Designing an antibody Fv against a DUF4124 domain-containing protein from Methyloglobulus

Target: MRMLKLILIFLILQALSANAEVFKCRSSTGEIVYKPTPCSINETAVGQLKIKEMTRQEIEKAKALRKSEDEGEAAYDAENAKAEKQRQDELARQQELELEQRRIKAQEEADANRRRTLRPGGWPYQPMYQ

Starting Fv, with each chain numbered sequentially: VH: EVQLVESGGGLVQPGRSLRLSCAASGFTISNSILHWVRQAPGKGLEWVSGIIVSLDYRDYADSVKGRFTISRDNAKNSLYLQMNSLRAEDTALYYCAKDDDDDNTDTNGIGYWGQGTLVTVSS VL: DIQMTQSPSSLSASVGDRVTITCRASQSIDNYFNWFQHKPGKAPKLLIYGASYLQSGVPSRFSGSGSGTDFTLTISSLQPEDFATYYCQQYDFATGGTFGQGTKLEIK

Backbone model:
């Protein structure tokens, strides 16, 4: 009796492990969702889909792949953020240089204007009167 | 309106890698079933890979298993196909596609398709 | 993988004809079965899903039937816009997806 129950349980487990079920549910908002568990009480059961049962090795491979994907996405995003920061830093540096050049040009114009107001009476010892 | 726009195709040498992207709009991919389907020049349609996004369940045609990886980024609402160890026979127009979920049955059809992105694998 | 064999590979017919395209699966499948229309330069268009459900927006002259290993797409009265290549597809998450080789329909 115990051996027959073990054989029957083994056969049932083999049959169940051939395919897994995915529940197709309509949510309370009307959207279709796919779940590994039966539909919630506030959802409408529409049907079921069958998928291949995953072995332990396949589950671990999928977890490793997901981790690698997450790490790769983070690295890609970090590289893009670094490149954007570099562009912004260079733009800021260029703006500082432009502002300094404008300051120098304005000072040169002011100096030239002071010299022009000294003409035509630009004698060396009376620069303020003329 | 559901739209799927593929990108990332191009000319690549055998043995190299290429990553295709599919930008989705008009729906959220997190509750979707999505596919890659290809058509080689002068040939018929070939299903390549599919994903039930909410379960992260992925499946592949035997011809690409071990070389191609389907993935997604829910935050960017995008689907991807990483194609490694490319061969001349992988030359094809690659479509991104989405199931049109039937509210009343457990069966779906692949109802939404992009226009495809061309991959050419040549020496 | 399941093999899907379409017949005929091509056919010619006149406007108004009744056209039948068949698809045979290498093993019995559930009704996770689709028919597509594909025209050059366009994305494939779903016609029939679940072996017999007509996709929204598809004319009622298209119908699908069959179960097990034998499936049929019927166009009851061929129209000029039906010139295309037609594909069957088995689509099942337990077994994956497989398209048939296609049937090119030409208008005489």
């Amino acid at each position: 009796m115990r051996m027959l129950k073990l054989i029957l349980i083994f056969l049932i487990l083999q049959a169940l492990s051939a395919n897994a079920e995915v529940f197709k549910c309509r949510s309370s908002t009307g959207e279709i969702v796919y779940k590994p568990t039966p539909c919630s009480i506030n959802e409408t059961a529409v049907g079921q889909l069958k998928i291949k049962e995953m072995t332990r090795q396949e589950i671990e491979k999928a977890k490793a792949l997901r981790k690698s994907e997450d790490e790769g996405e983070a690295a890609y995003d970090a590289e893009n953020a670094k490149a954007e920061k570099q562009r912004q830093d260079e733009l800021a540096r260029q703006q500082e240089l432009e502002l300094e050049q404008r300051r120098i040009k304005a000072q040169e114009e002011a100096d030239a204007n002071r010299r022009r107001t000294l003409r035509p009476g630009g004698w060396p010892y009376q620069p303020m009167y003329q | 309106e559901v739209q799927l726009v593929e990108s990332g195709g191009g000319l690549v040498q055998p043995g190299r890698s290429l990553r295709l992207s599919c930008a989705a709009s008009g729906f959220t991919i997190s509750n979707s079933i999505l596919h890659w389907v290809r058509q080689a020049p002068g040939k018929g349609l070939e299903w390549v890979s599919g994903i039930i996004v909410s379960l992260d369940y992925r499946d592949y045609a035997d011809s690409v298993k071990g070389r191609f990886t389907i993935s997604r980024d829910n935050a960017k609402n995008s689907l991807y196909l990483q194609m490694n160890s490319l061969r001349a026979e992988d030359t094809a127009l690659y479509y991104c596609a989405k199931d049109d979920d039937d509210d009343n049955t457990d069966t779906n059809g692949i109802g939404y398709w992009g226009q495809g992105t061309l991959v050419t694998v040549s020496s | 993988d399941i093999q899907m064999t379409q017949s005929p590979s091509s056919l010619s017919a006149s406007v108004g004809d009744r056209v039948t395209i068949t698809c045979r699966a290498s093993q019995s499948i559930d009704n996770y079965f689709n028919w597509f229309q594909h025209k050059p330069g366009k994305a494939p268009k779903l016609l029939i899903y679940g072996a017999s459900y007509l996709q929204s927006g598809v004319p009622s002259r298209f119908s699908g039937s069959g179960s097990g290993t034998d499936f049929t797409l019927t166009i009851s009265s061929l129209q000029p816009e039906d010139f295309a290549t037609y594909y069957c597809q088995q689509y099942d998450f337990a077994t994956g997806g497989t398209f048939g080789q296609g049937t090119k329909l030409e208008i005489k």

All structures were modeled, so every effect on binding is a prediction, not a measurement.

1. The first design carried heavy-chain Ser54→Ile + Asp59→Gln. Ser54 had hydrogen-bonded to the backbone of target Tyr34, and Asp59 had formed a salt bridge with target Lys52. It ranked lower than the starting Fv, which remained the working design. Ile54 packed against Tyr34 but had no hydroxyl to offer, and neutral Gln59 found no lasting partner. The added packing probably could not repay the lost polar bonds.

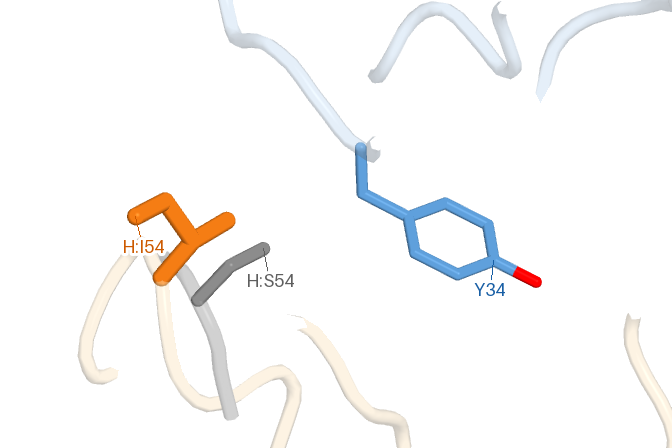
Heavy-chain Ser54→Ile beside target Tyr34, with the old side chain gray, the new one orange and target residues blue. The close-ups each come from a single predicted structure, whose polar contacts are dashed; the text follows the consensus of the predictions, so the two can differ.

2. Next came heavy-chain Ile33→Val + Arg58→Lys + Asp101→Thr. Ile33 had rested on target Tyr34, Arg58 had paired with target Glu69, and Asp101 had packed against target Ile32 and Tyr34 while hydrogen-bonding to the tyrosine. The combination ranked lower. Val33 still reached Tyr34, but Lys58 lost hold of the target and Thr101 kept only Ile32. Again, lost polar contacts were a likely cause.

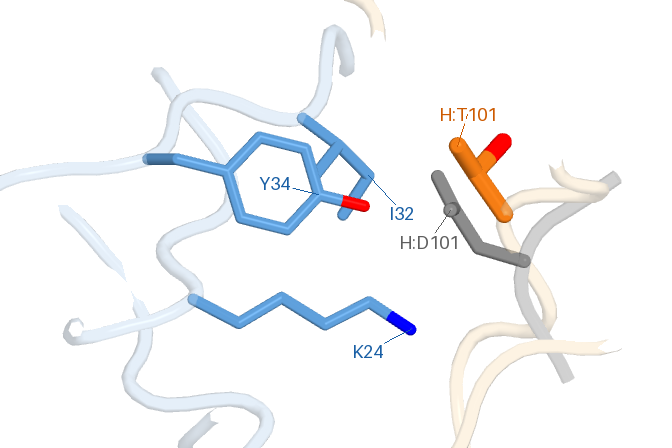
Heavy-chain Asp101→Thr with target Lys24, Ile32 and Tyr34.

3. Heavy-chain Asp101→Tyr + Asp103→Val replaced the same partner of target Tyr34, along with an aspartate that only grazed target Arg26, Ile32 and Val46. The ranking fell far lower. Tyr101 left Tyr34 for target Lys24, Ile32 and Val46, and Val103 also packed on Val46. Heavy-chain Asp102 and Thr105 lost their backbone hydrogen bonds to Lys24, suggesting that the changes disturbed a polar network in CDR-H3.

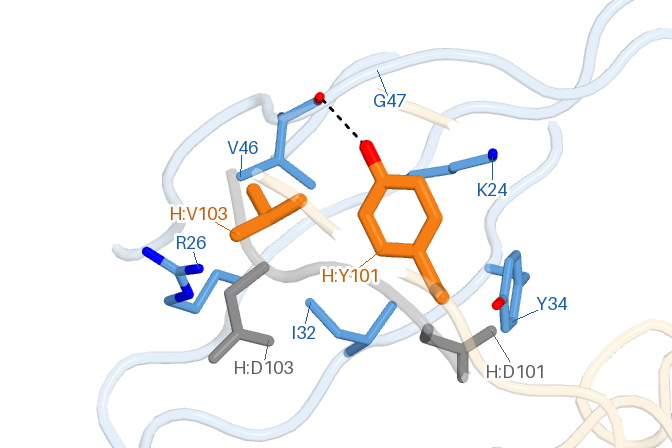
Heavy-chain Asp101→Tyr + Asp103→Val among target Lys24, Arg26, Ile32, Tyr34 and Val46.

4. In heavy-chain Ser54→Trp + Leu55→Met + Arg58→Asp, the outgoing serine had bonded to the target's Tyr34 backbone, the leucine had packed against target Val22, Tyr34 and Lys35, and the arginine had paired with target Glu69. This design ranked far lower, and no reliable bound arrangement emerged. Tryptophan may have crowded a small site, or aspartate may have repelled Glu69, but no contacts were available to test either idea.

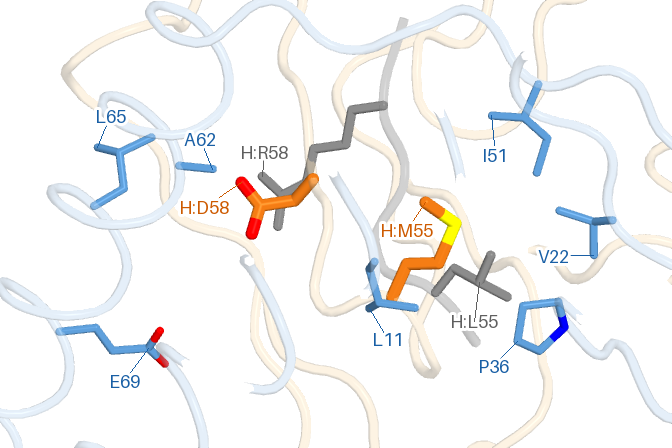
Heavy-chain Leu55→Met + Arg58→Asp with target Val22, Pro36, Leu65 and Glu69.

5. Heavy-chain Leu55→Val + Asp103→Arg shortened the side chain lying on target Val22, Tyr34 and Lys35 and reversed the charge of one that brushed target Arg26. The pair ranked higher and became the working design. Val55 retained Val22 and Lys35, while Arg103 made a backbone hydrogen bond with Arg26. Heavy-chain Tyr57 and Arg58 gained packing on target Lys52 and Leu65, respectively. The smaller valine may have let CDR-H2 settle closer, although neither change was tested alone.

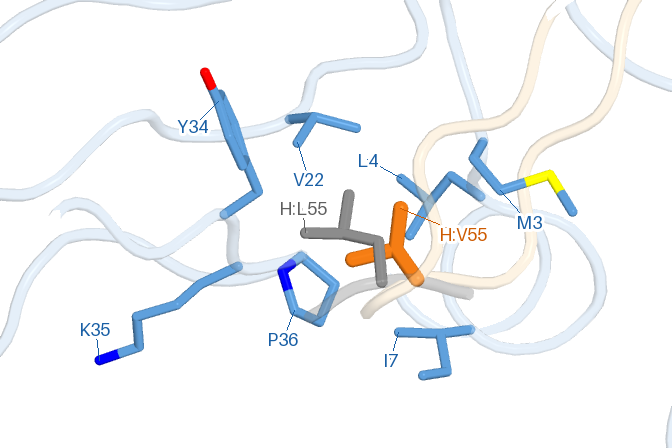
Heavy-chain Leu55→Val with target Val22, Tyr34, Lys35 and Pro36.

6. Heavy-chain Ile52→Lys + light-chain Thr95→Gln altered an isoleucine packed against target Tyr34 and a threonine at the fringe of target Lys52. The result ranked far lower than the working design, with no dependable placement on the target. A plausible explanation was the cost of putting a charge into a hydrophobic contact.

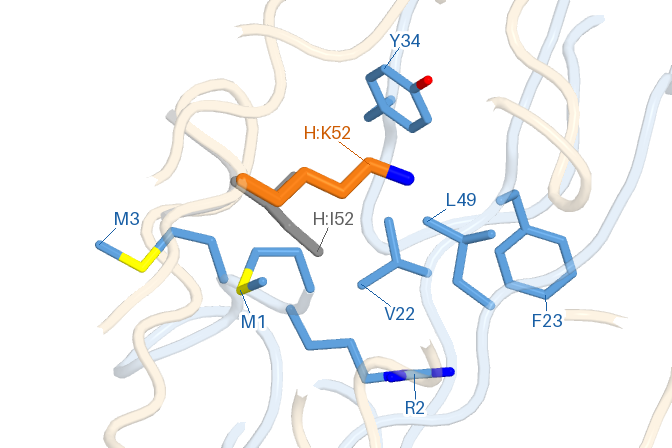
Heavy-chain Ile52→Lys, laid onto the earlier design's pose, with target Val22, Tyr34 and Leu49.

7. The changes were heavy-chain Asn31→Asp + Val53→Phe + Asp102→Ser. Asn31 had skimmed target Ile32 and Tyr34, Val53 had no regular partner, and Asp102 had formed a salt bridge with target Arg26. The ranking was essentially unchanged, and the working design was kept. Asp31 stayed peripheral, Phe53 only grazed target Arg66, and Ser102 made a backbone hydrogen bond with Arg26. The salt bridge therefore seemed replaceable.

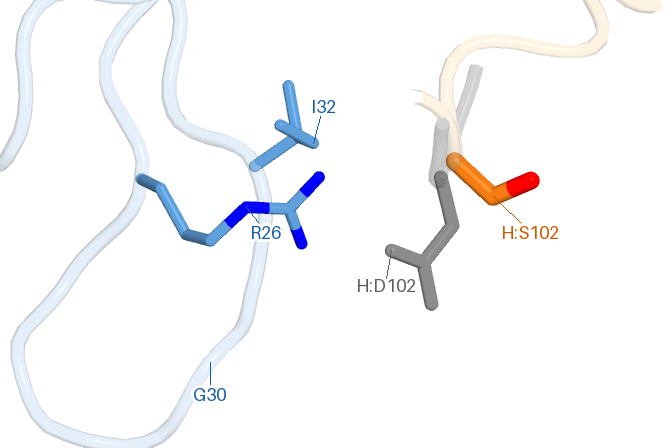
Heavy-chain Asp102→Ser with target Arg26, Gly30 and Ile32.

8. Heavy-chain Ile52→Leu + Val55→Phe + Asp56→Asn followed. Ile52 had touched target Tyr34, and Val55 had touched target Val22 and Lys35. Asp56 had paired with target Arg66 while lying near the like-charged Glu69. The design ranked lower. Leu52 and Phe55 both reached more of the target, but Asn56 scarcely met Arg66, and heavy-chain Ser54 lost its bond to the Tyr34 backbone. The bulky ring may have displaced the loop, and nothing replaced the salt bridge.

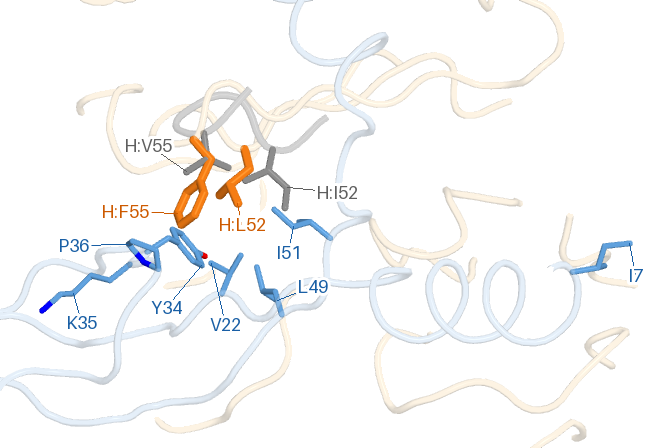
Heavy-chain Val55→Phe + Ile52→Leu with target Val22, Tyr34, Lys35 and Pro36.

9. Heavy-chain Asn31→Tyr + Ile51→Gln + Ser54→Asp changed a residue at the edge of target Ile32 and Tyr34, one with no lasting target contact, and the serine bonded to the Tyr34 backbone. A lower ranking resulted. Tyr31 packed on target Val33 and Gln51 remained uninvolved, but Asp54 made no hydrogen bond, and light-chain Ala94 let go of target Lys50. Like isoleucine, aspartate lacks serine's donor hydroxyl, which may explain part of the decline.

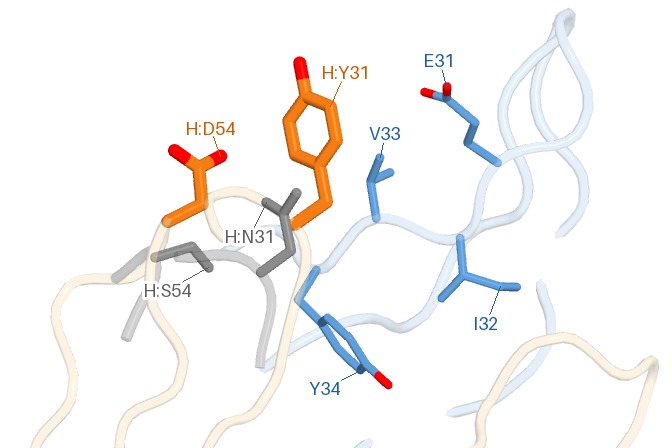
Heavy-chain Asn31→Tyr + Ser54→Asp with target Ile32, Val33 and Tyr34.

10. This design combined heavy-chain Tyr57→Asp + Asp106→Glu + light-chain Phe93→Trp. Tyr57 had packed on target Ile51 and Lys52 and hydrogen-bonded to the lysine's backbone. Asp106 had brushed target Lys24, Val46 and Gly47, and Phe93 had rested on target Ile51. It ranked lower, and the Fv shifted on the target. Glu106 gained a bond to the target's Gln48 backbone, but Asp57 kept only Ile51 and Trp93 made only glancing contact. The original aromatic rings probably helped seat the Fv.

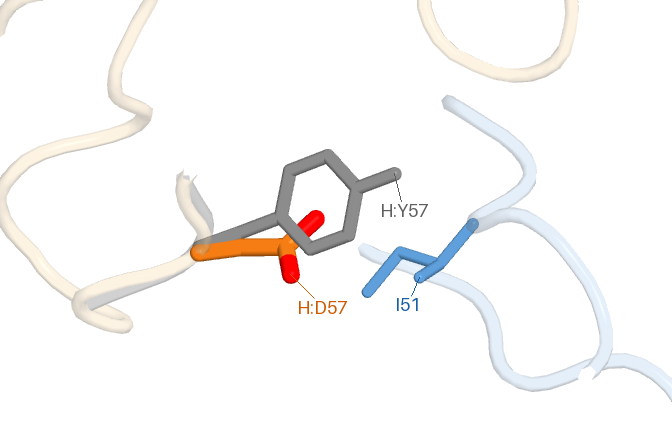
Heavy-chain Tyr57→Asp beside target Ile51, with the old binder laid onto the new pose.

11. Heavy-chain Ile33→Val + Tyr57→Arg + Thr105→Ser involved the isoleucine on target Tyr34, the tyrosine on target Ile51 and Lys52, and a threonine loosely adjoining target Lys24 and Val46. These changes ranked lower too, again with a shifted pose. Val33 kept Tyr34 and Ser105 made a backbone hydrogen bond with Lys24, while Arg57 held only Ile51. Opposite charges had both lost Lys52, suggesting that tyrosine's ring and hydroxyl mattered more here than charge.

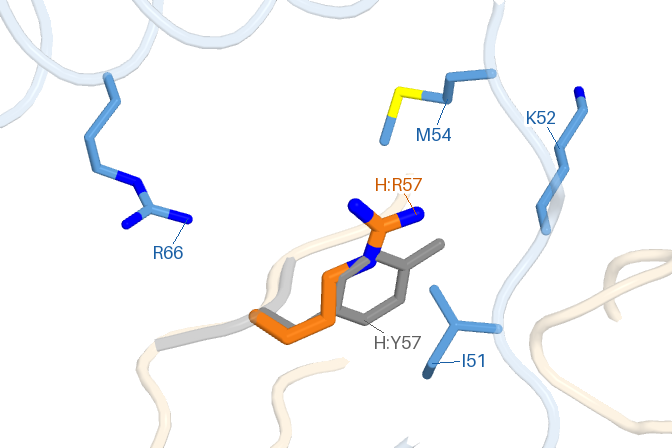
Heavy-chain Tyr57→Arg with target Ile51 and Lys52, the old binder laid onto the new pose.

12. Heavy-chain Asp102→Glu + Arg103→Ser + light-chain Asp92→Asn replaced two partners of target Arg26, one through a salt bridge and one through a backbone hydrogen bond, plus an unengaged light-chain residue. The design ranked level with the working design and was not adopted. Glu102 made both kinds of bond to Arg26, Ser103 drew back, and Asn92 hydrogen-bonded to target Lys50. Arg103 thus appeared dispensable, at least when its neighbor took over.

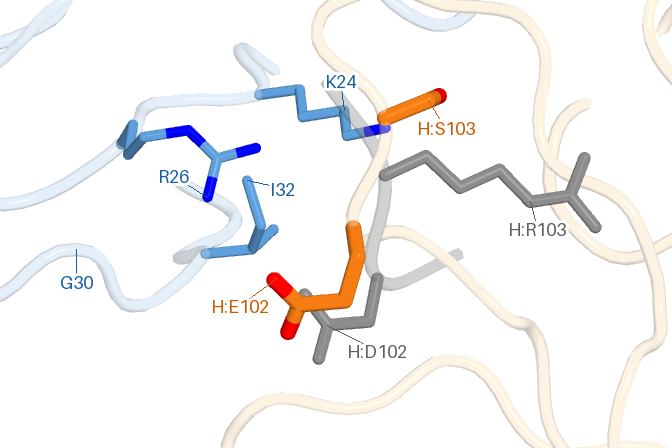
Heavy-chain Arg103→Ser + Asp102→Glu with target Lys24, Arg26 and Ile32.

13. In heavy-chain Asp56→Phe + Arg58→Lys + light-chain Ala94→Val, the aspartate had sat between attraction to target Arg66 and repulsion from target Glu69. Arg58 had paired with Glu69 and packed on target Leu65, and Ala94 had packed on target Lys50 with a backbone-to-backbone hydrogen bond. The set ranked higher and became the working design. Phe56 lay along the target helix, against Ala62, Leu65, Arg66 and Glu69. Lys58 kept the salt bridge, unlike in design 2, and Val94 lost the backbone bond but packed on target Asn19, Lys50 and Ile51. Broader packing and relief of charge repulsion probably helped, though the contributions could not be separated.

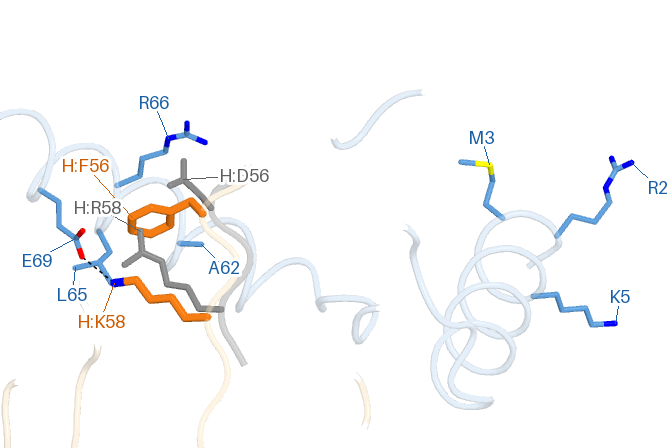
Heavy-chain Asp56→Phe + Arg58→Lys with target Ala62, Leu65, Arg66 and Glu69.

14. Heavy-chain Ile33→Val + Asp106→Tyr + light-chain Val94→Leu changed residues that had packed, in turn, on target Tyr34, on Gly47, and on Asn19, Lys50 and Ile51. The outcome was a lower ranking. Val33 and Tyr106 kept the same partners. Leu94 regained the backbone bond to Lys50 but traded Asn19 and Ile51 for target Lys52, and heavy-chain Phe56 lost target Ala62. These mixed shifts did not clearly explain the decline.

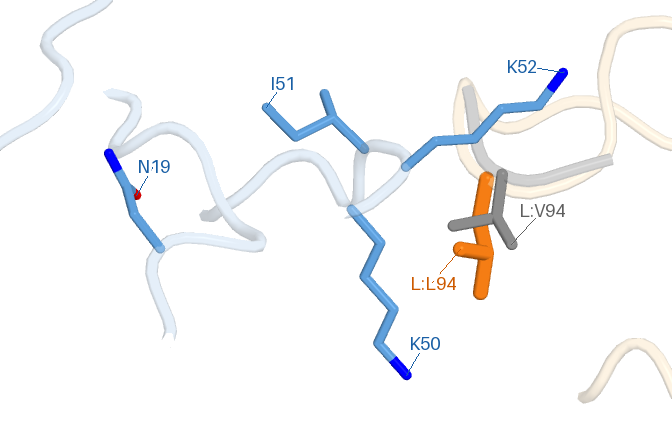
Light-chain Val94→Leu with target Asn19, Lys50, Ile51 and Lys52.

Design 13 was the best overall and ranked far higher than the start, with a confidently predicted interface. It carried heavy-chain Leu55→Val + Asp56→Phe + Arg58→Lys + Asp103→Arg + light-chain Ala94→Val.

Final Fv: VH: EVQLVESGGGLVQPGRSLRLSCAASGFTISNSILHWVRQAPGKGLEWVSGIIVSVFYKDYADSVKGRFTISRDNAKNSLYLQMNSLRAEDTALYYCAKDDDDRNTDTNGIGYWGQGTLVTVSS VL: DIQMTQSPSSLSASVGDRVTITCRASQSIDNYFNWFQHKPGKAPKLLIYGASYLQSGVPSRFSGSGSGTDFTLTISSLQPEDFATYYCQQYDFVTGGTFGQGTKLEIK

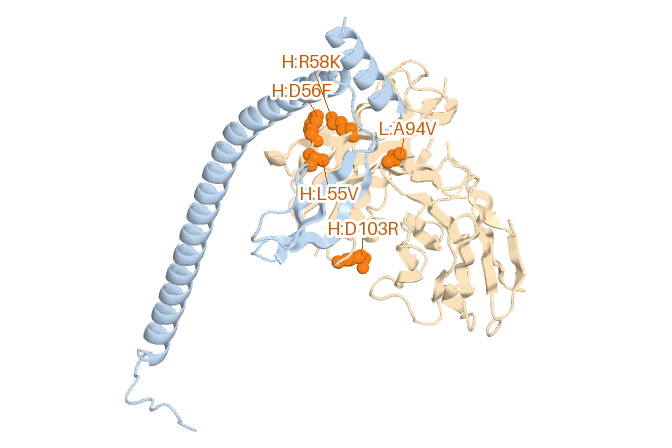
The final complex, with the target pale blue, the binder pale orange and side chains that differ from the start as orange spheres.

The predictions favored a binder that surrounded target Tyr34 with hydrophobic heavy-chain Ile33 and Ile52 and hydrogen-bonding Ser54 and Asp101, with a compact valine at position 55 against target Val22 and Lys35. On the target helix, they favored an aromatic ring at heavy-chain position 56 and a positive charge at 58 facing Glu69. Around target Lys50 to Lys52, the preferred set was heavy-chain Tyr57 and Asp59 with light-chain Phe93 and Val94. Heavy-chain positions 102 and 103, near target Arg26, accepted several polar side chains.

Most changes were tested in groups, so these preferences remained inferences. The predictions argued against charge at heavy-chain position 52 or 57, bulk at 54, 55 or 101, and a negative charge at 58. Shortening heavy-chain Ile33 appeared only in lower-ranked designs, and extra packing was not favored when it cost the hydrogen bonds to target Tyr34.